A nanobody against a CheW-like domain

The surface covered by this nanobody was made mostly of beta strands, together with adjoining loops and a small piece of helix. It belonged to the target, a CheW-like domain-containing protein from a Candidatus Stahlbacteria bacterium. All the structures and binding effects described here were predicted by computer, and none was measured in a laboratory.

The target sequence was: MKYLICRIGKTNLAFQIENVEGVLEEVKIVPVPKAPEYVEGITNVRNQIVSVISLAKLLKKDLKTGQKWILIVEDNNRFICEIDEVGDLINVEETTPVKGKPGIIVSTIERGGEIYSVIDPRKITRG

The starting nanobody sequence was: EVQLQASGGGLVQAGGSLRLSCAASGRTSNIKSMAWFRQAPGKEREFVTAIELKEGSASYTDSVKGRFTISRDNAKNTVYLEMNSLKPEDTAVYYCATSLITWFDRGSVRSLYDYWGQGTQVTVSS

A model of the two together, with the target as the first chain:
């Protein structure tokens, strides 16, 4: 299974590659009044309007520099998240499920002394 | 498994033109972008151009803009590189590569391509 790794602050994250549509370095956000706190607004990506979701707020973490965006796709739902860094593709045979009731982090990957938190986009769009 | 076959290289005089092809076979249905990289002797492999296969959006490194054109034929799972106004500094082995991700701004990042062809030699004489 291939994952795209990325980072918010000092937190290492991973997305399954089939959930990643693309990566951008320029995004113009239009705020949406009365949206949930984790919804930063909307933006136009190649003539499609997508929601801008604060992954940092959902994870209770802080961006360091930001200014990179990962476009996530899950079934018919698309959204974009700001991150600090985009890493490499990694190939992993197994992940370790989180204990208890999972939030948006469903498993972990340990590689090279680093721990990567695997994000499930369905937990973002449905809950 | 995806297999990539690059072809069309050769020897050409400065100012000349070449057309490279890269045909993909195997499990090609999930490929979302393809790219050309090149490696000159003693240098690291560097990005030349990439194309997103669904809508055909392309990006180019600065040194080839206006001279090189990438295109695709989705029915044949093939991308092409038209190289015009060739210069001796274009001499390199040209590699094609595939990615499962549409790269809007990051198409030049080599580690984000998962399958690579064997390469085709382009030699431009002065």
């Amino acid at each position: 299974m291939k994952y795209l790794i990325c980072r918010i602050g000092k937190t290492n994250l991973a997305f399954q590659i089939e959930n990643v549509e693309g990566v951008l370095e320029e995004v113009k956000i239009v705020p949406v009044p009365k949206a949930p706190e984790y919804v930063e607004g909307i933006t136009n990506v190649r003539n499609q309007i997508v929601s801008v979701i604060s992954l940092a707020k959902l994870l209770k973490k802080d961006l360091k520099t930001g200014q990179k965006w990962i476009l996530i796709v899950e079934d018919n739902n698309r959204f974009i998240c700001e991150i600090d860094e985009v890493g490499d593709l990694i190939n992993v045979e197994e992940t370790t499920p989180v204990k208890g009731k999972p939030g948006i982090i469903v498993s972990t990957i340990e590689r090279g002394g680093e721990i990567y938190s695997v994000i499930d986009p369905r937990k973002i769009t449905r809950g | 498994e995806v297999q990539l076959q690059a072809s069309g290289g050769g020897l050409v005089q400065a100012g000349g033109s070449l057309r490279l092809s890269c045909a993909a076979s195997g499990r090609t249905s999930n490929i979302k972008s393809m790219a050309w990289f090149r490696q000159a002797p003693g240098k690291e492999r560097e990005f030349v151009t990439a194309i997103e296969l669904k809508e055909g959006s392309a990006s180019y490194t600065d040194s080839v803009k206006g001279r090189f054109t990438i295109s695709r034929d989705n029915a044949k799972n093939t991308v092409y590189l038209e190289m015009n106004s060739l210069k001796p500094e274009d001499t390199a082995v040209y590699y094609c590569a595939t990615s499962l991700i549409t790269w809007f701004d990051r198409g030049s990042v080599r580690s984000l391509y998962d399958y690579w062809g064997q390469g085709t030699q382009v030699t431009v004489s002065s």

Residues are numbered sequentially along each chain, without an antibody numbering scheme. The starting binder could not be placed on the target with confidence, and it stood as the best design so far when the trials began.

The first trial changed leucine 100 to isoleucine and isoleucine 101 to leucine in the binder's CDR3 loop, a swap predicted to leave the interaction much as it was. Both substitutions moved a branch point while preserving size and hydrophobicity. The binder's placement remained uncertain, so no contacts could be compared, and the starting design was retained.

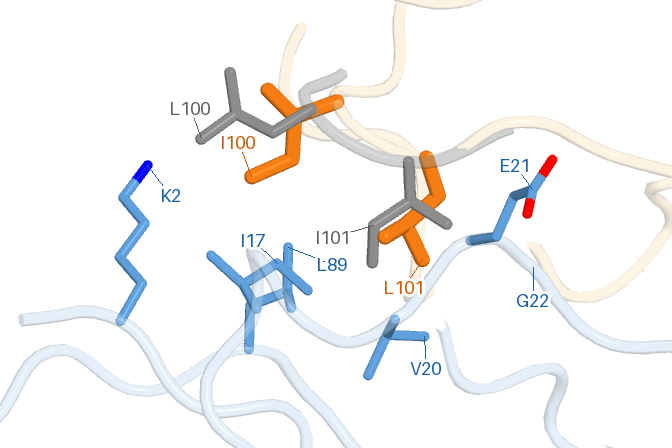
Leucine 100 to isoleucine and isoleucine 101 to leucine near the target's Ile17 and Val20, with old side chains gray, new ones orange and target residues blue. Only one of the repeated predictions is pictured each time, with dashes for its possible hydrogen bonds; a bond that most other predictions lack is treated as absent in the text.

With phenylalanine 104 changed to lysine, also in CDR3, the binder was expected to bind less well. An aromatic ring had given way to a flexible, charged chain, but neither version had a reliable position on the target from which to explain the decline. Phe104 stayed.

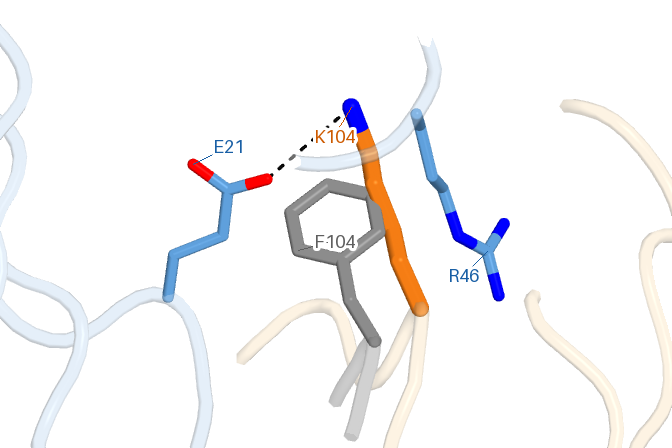
Phenylalanine 104 to lysine, with the old binder laid onto the new pose beside the target's Glu21 and Arg46.

Changing serine 57 to aspartate in CDR2 and serine 111 to asparagine in CDR3 gave a predicted tighter binder. A well-defined complex now emerged. Asp57 lay against the target's Arg46 in a salt bridge, while Asn111 hydrogen-bonded to the target's Gly87 backbone and to Asp88. Charge pairing and a longer polar side chain could each have helped, and both substitutions entered the best design so far.

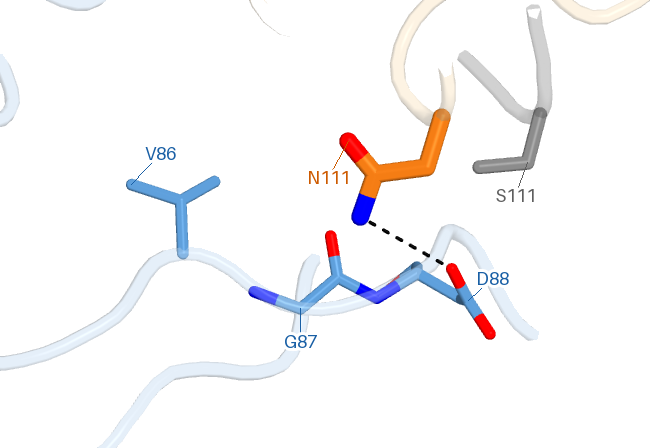
Serine 111 to asparagine beside the target's Val86, Gly87 and Asp88.

The next trial took leucine 100 to lysine and aspartate 114 to proline, both in CDR3, and greatly weakened the predicted interaction. Leu100 had rested against the target's Ile17, and Asp114 had formed a salt bridge with its Lys2. Lysine brought charge to a hydrophobic contact, while proline removed a charge and constrained the backbone. Either might explain why the binder lost its defined position, and neither was kept.

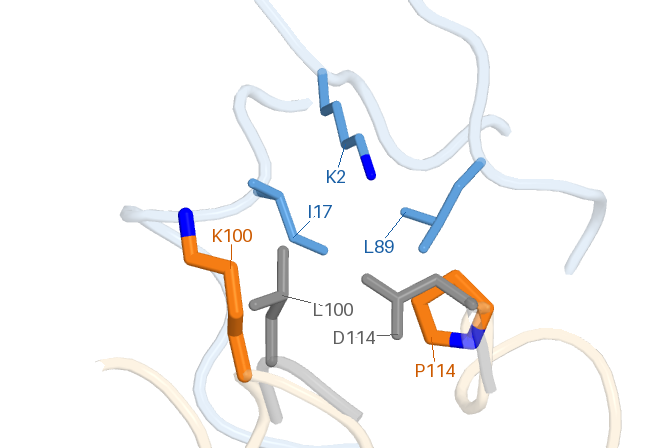
Leucine 100 to lysine and aspartate 114 to proline, shown with the target's Lys2, Ile17 and Leu89.

With aspartate 57 returned to serine and tryptophan 103 changed to threonine in CDR3, modelled binding was about the same. Ser57 held the target's Arg46 by a hydrogen bond in place of the salt bridge. Trp103 had covered the target's Leu24, Val45 and Arg46, whereas threonine only grazed Val23. Other contacts shifted, and a new salt bridge from the binder's Arg106 to the target's Glu26 may have compensated. The pair was not adopted.

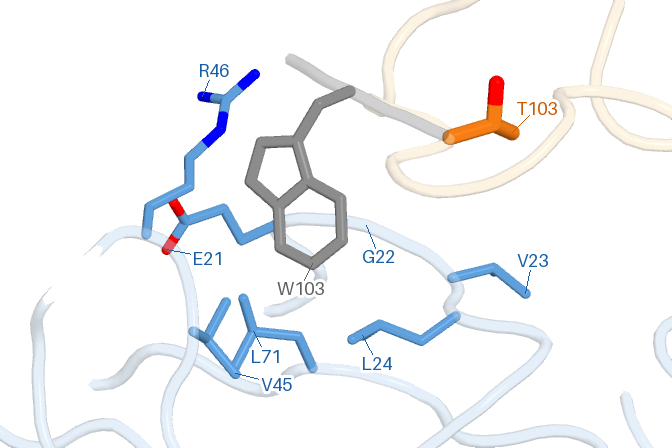
Tryptophan 103 to threonine among the target's Val23, Leu24, Val45 and Arg46.

Leucine 100 to asparagine, together with arginine 106 to tyrosine in CDR3, made a predicted looser binder than the best design so far. The complex again became uncertain. Asparagine was a polar replacement for the leucine beside the target's Ile17, and tyrosine removed a positive charge that had skirted the target's Glu25 and Glu26. The two effects could not be separated, and both substitutions were dropped.

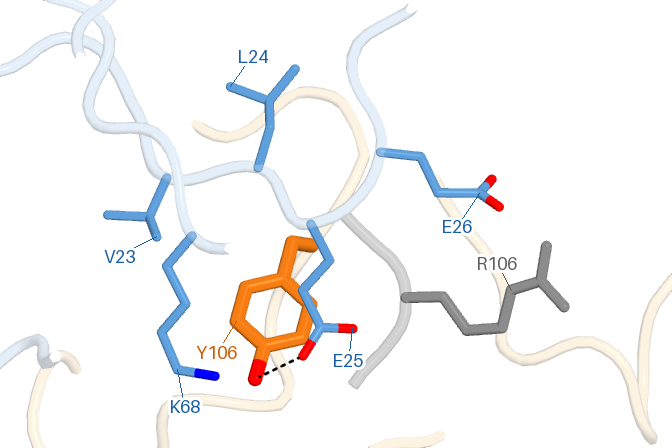
Arginine 106 to tyrosine near the target's Glu25 and Glu26.

Aspartate 105 to glycine and leucine 112 to isoleucine, both in CDR3, strengthened the computed interaction. Asp105 had touched the target's Leu24 and hydrogen-bonded to the backbone at Val23, Glu25 and Glu26, yet glycine merely brushed Glu25. Leu112 had met the target's Leu4 and Val23, while isoleucine sat lightly by Val86 and Leu89.

The gains lay elsewhere. The binder's Thr102 formed a backbone hydrogen bond with the target's Val23, Trp103 bonded to Glu25, and Lys32 reached the Val20 backbone. The substitutions may have let CDR3 settle differently, perhaps helped by removing an acid beside the target's glutamates. Both were carried forward.

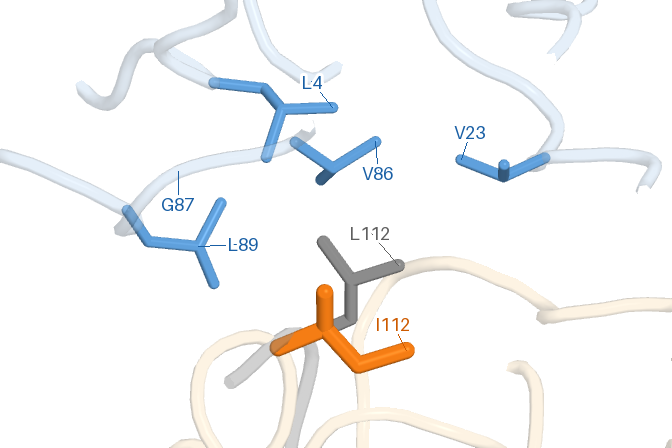
Leucine 112 to isoleucine among the target's Leu4, Val23, Val86 and Leu89.

With threonine 102 changed to isoleucine in CDR3, the binder was predicted to bind far better. Both residues made the same backbone hydrogen bonds to the target's Glu21 and Val23. However, the binder's Phe104 now nestled against the target's Val23 and Leu71, and Asn111 closed against Gly87. Isoleucine kept threonine's strand-favoring beta branch but lacked its hydroxyl, and may have steadied the loop so that other residues fitted better. This became the best design so far.

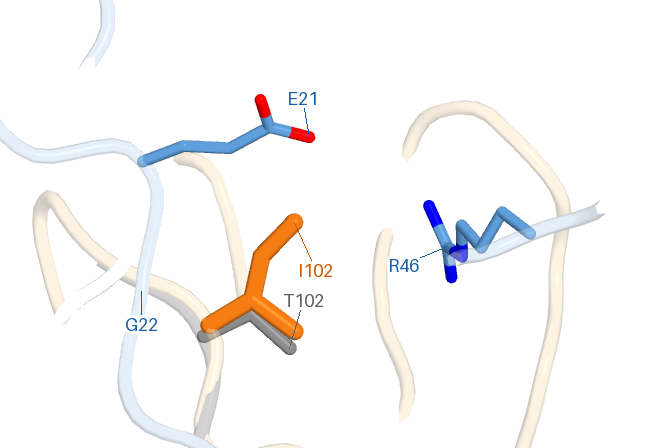
Threonine 102 to isoleucine beside the target's Glu21, Gly22 and Arg46.

Isoleucine 101 to arginine with glycine 105 to threonine gave a much looser binder in the prediction. Ile101 had occupied a hydrophobic patch formed by the target's Ile17 and Val20, a poor setting for a charge. Threonine added bulk near the target's Glu25 and restricted the backbone. The binder could no longer be reliably placed, and the pair was discarded.

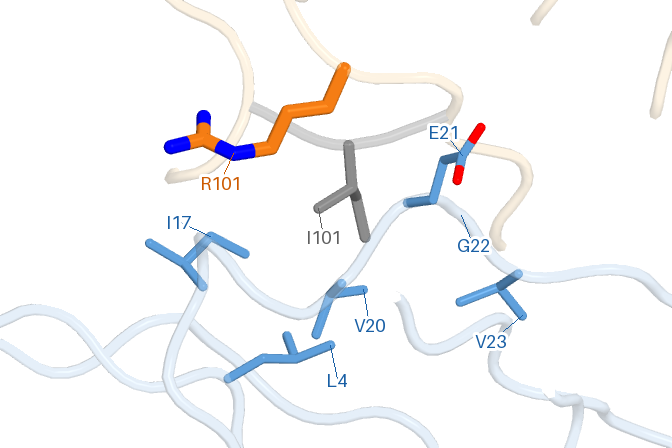
Isoleucine 101 to arginine near the target's Ile17, Val20 and Val23.

Changing arginine 106 to asparagine and isoleucine 112 back to leucine sharply weakened the modelled interaction. Asn106 preserved the backbone hydrogen bond to the target's Glu25, though without a positive charge. Leu112 pressed more closely on the target's Val86, but the binder's Asn111 lost its hold on Val86 and Gly87, and Asp114 lost contact with Leu89. A closer fit at one residue may have displaced its neighbors. Neither substitution was kept.

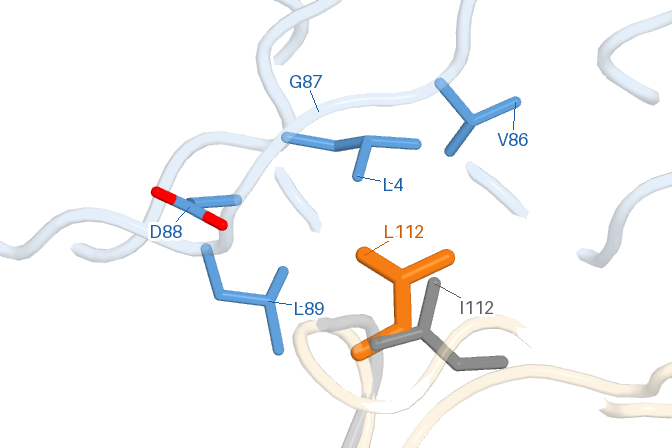
Isoleucine 112 to leucine beside the target's Val86, Gly87 and Leu89.

With asparagine 111 alone returned to serine, the binder was expected to bind about equally well. The hydrogen bond moved from the target's Val86 backbone to that of Gly87, and serine leaned against Asp88. The binder's Glu55 also gained a salt bridge with the target's Arg46. Either small polar residue apparently served this strand, and Asn111 remained.

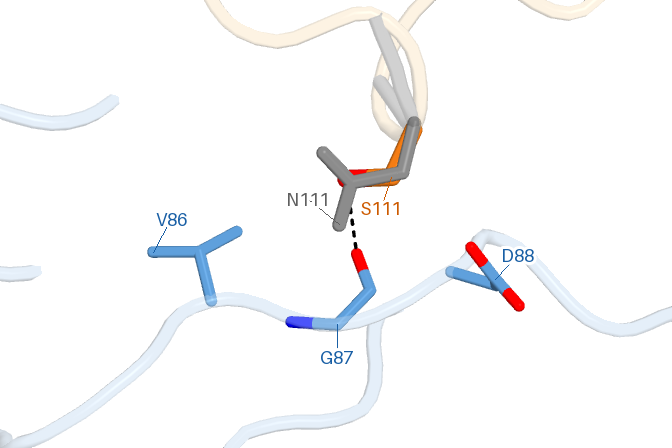
Asparagine 111 to serine alongside the target's Val86, Gly87 and Asp88.

Arginine 106 to glycine made a predicted looser binder than the best design so far. The backbone hydrogen bond to the target's Glu25 disappeared, and the binder's Phe104 shifted from the target's Val23 to Val45. Glycine could in principle make the same bond, so its loss suggested that the loop had become more mobile or lacked attraction to the nearby glutamates. Arginine was retained.

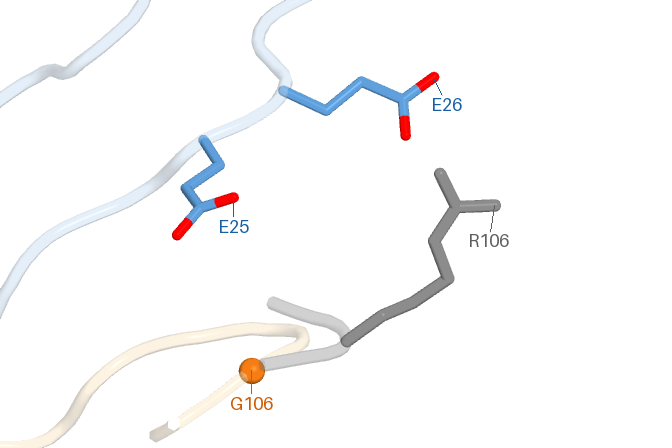
Arginine 106 to glycine next to the target's Glu25 and Glu26.

Lysine 32 to arginine in CDR1, combined with glycine 105 to serine, greatly weakened the predicted interaction. Both positions actually gained contact. Arg32 lay against the target's Glu21, which lysine had only skimmed, and Ser105 hydrogen-bonded to Glu25. The binder's Arg106 lost its own bond to Glu25, hinting at a disturbed loop, but the contacts did not explain so large a decline. The pair was set aside.

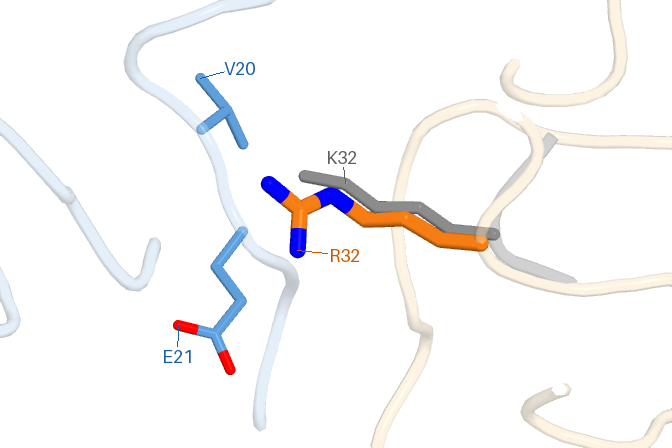
Lysine 32 to arginine near the target's Val20 and Glu21.

With glutamate 55 changed to glycine in CDR2 and tryptophan 103 to serine, modelled binding was poorer. Gly55 gave up the contact with the target's Arg46, from which the binder's Glu52 also drew back. Trp103 had by now spread across the target's Val23, Glu25, Lys68 and Val86 and hydrogen-bonded to Glu25, while serine scarcely reached Val23. New contacts from the binder's Phe104 and Val109 apparently could not compensate, and neither substitution was adopted.

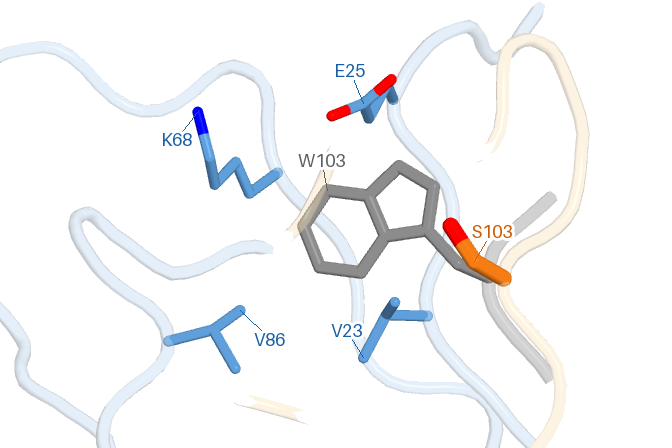
Tryptophan 103 to serine among the target's Val23, Glu25, Lys68 and Val86.

Isoleucine 112 to methionine with aspartate 114 to isoleucine produced a far looser predicted binder. Ile114 still touched the target's Leu89 but could not form the salt bridge with Lys2. Met112, like leucine before it, lay closer to the target's Val86 while Asn111 lost its contacts, and Arg106 also lost its bond to Glu25. The missing charge and altered packing were both plausible causes, and the pair was rejected.

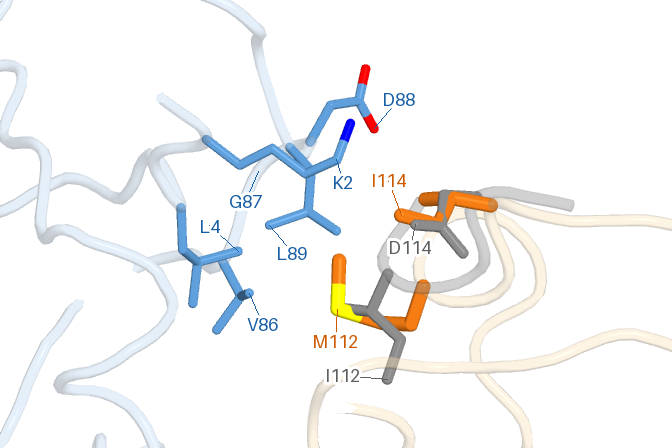
Isoleucine 112 to methionine and aspartate 114 to isoleucine near the target's Lys2, Val86 and Leu89.

Changing isoleucine 102 to leucine and glycine 105 to isoleucine severely weakened the computed interaction. Leu102 kept the backbone bond to the target's Glu21 but lost the one to Val23. Ile105 met the target's Leu24, and the binder's Trp103 moved from Glu25 and Lys68 toward Arg46. Losing the beta branch at 102 or adding bulk at 105 could have pulled the loop out of alignment. Both were discarded.

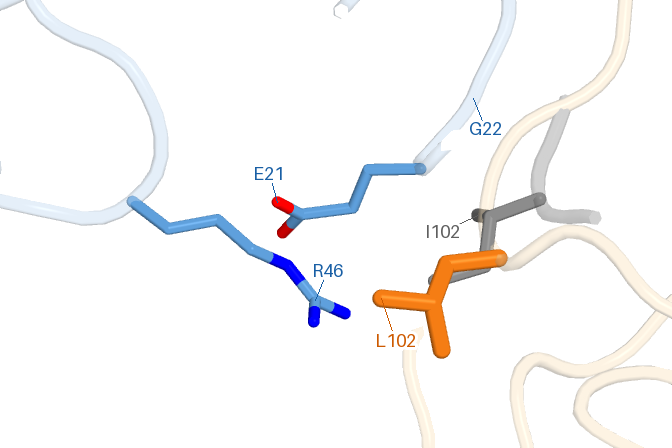
Isoleucine 102 to leucine beside the target's Glu21, Gly22 and Arg46.

With aspartate 57 changed to leucine and leucine 100 to isoleucine, the binder was predicted to bind less well. Ile100 maintained the contact with the target's Ile17, but Leu57 had no lasting contact in place of the salt bridge to Arg46. The binder's Glu55 gained such a bridge, yet it and Glu52 fitted less closely around the arginine, and Phe104 left the target's Leu71. The contacts pointed more toward position 57, though neither substitution was tested alone, and neither was kept.

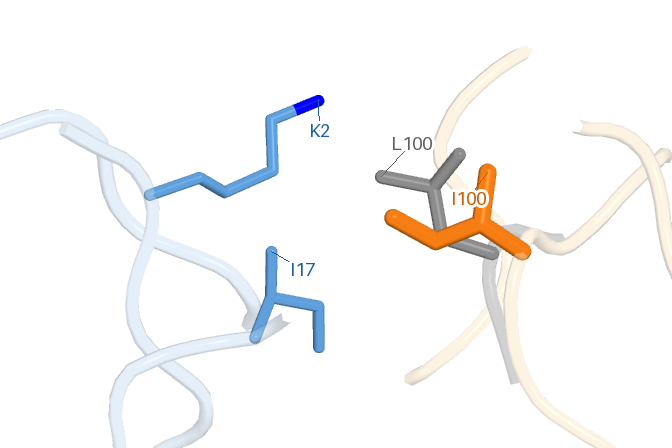
Leucine 100 to isoleucine near the target's Lys2 and Ile17.

The best design overall was the one reached with threonine 102 to isoleucine, which also carried Asp57, Gly105, Asn111 and Ile112. It had a confidently modelled interface and was predicted to bind far better than the starting nanobody.

Its sequence was: EVQLQASGGGLVQAGGSLRLSCAASGRTSNIKSMAWFRQAPGKEREFVTAIELKEGDASYTDSVKGRFTISRDNAKNTVYLEMNSLKPEDTAVYYCATSLIIWFGRGSVRNIYDYWGQGTQVTVSS

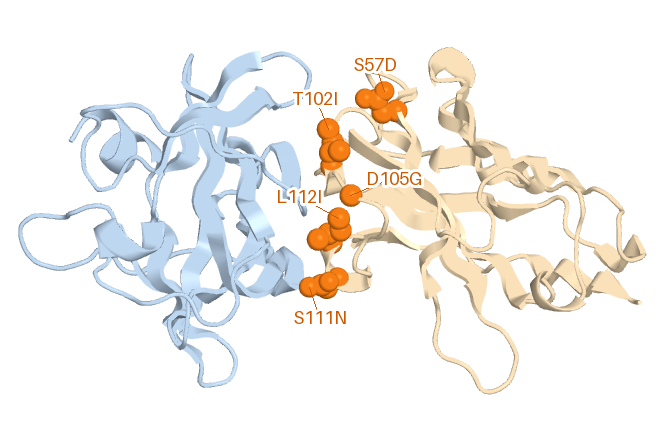
The whole final complex, with the target pale blue, the binder pale orange and the side chains that differ from the start as orange spheres.

On this target, the predictions favored a CDR3 that paired its backbone with the stretch from Glu21 to Glu25, using the binder's Ile102, Phe104 and Arg106. Isoleucine at 102 was the clearest single gain. Hydrophobic side chains at 100 and 101 suited the target's Ile17 and Val20, and Phe104 covered its Val23, Leu24 and Leu71. Trp103 offered broad contact, although an earlier design tolerated threonine there when position 57 also changed.

Around this core, the predictions favored acidic or polar CDR2 residues at 52, 55 and 57 facing the target's Arg46, aspartate at 114 facing its Lys2, and asparagine or serine at 111 beside its Val86 to Asp88 strand. Glycine at 105 and isoleucine at 112 were preferred despite their light contact. The changes to avoid were lysine at 104, glycine at 106 and, on the less certain evidence of paired substitutions, polar or charged residues at 100 and 101, any side chain at 105, leucine at 57 or 102, leucine or methionine at 112, and loss of the acid at 114.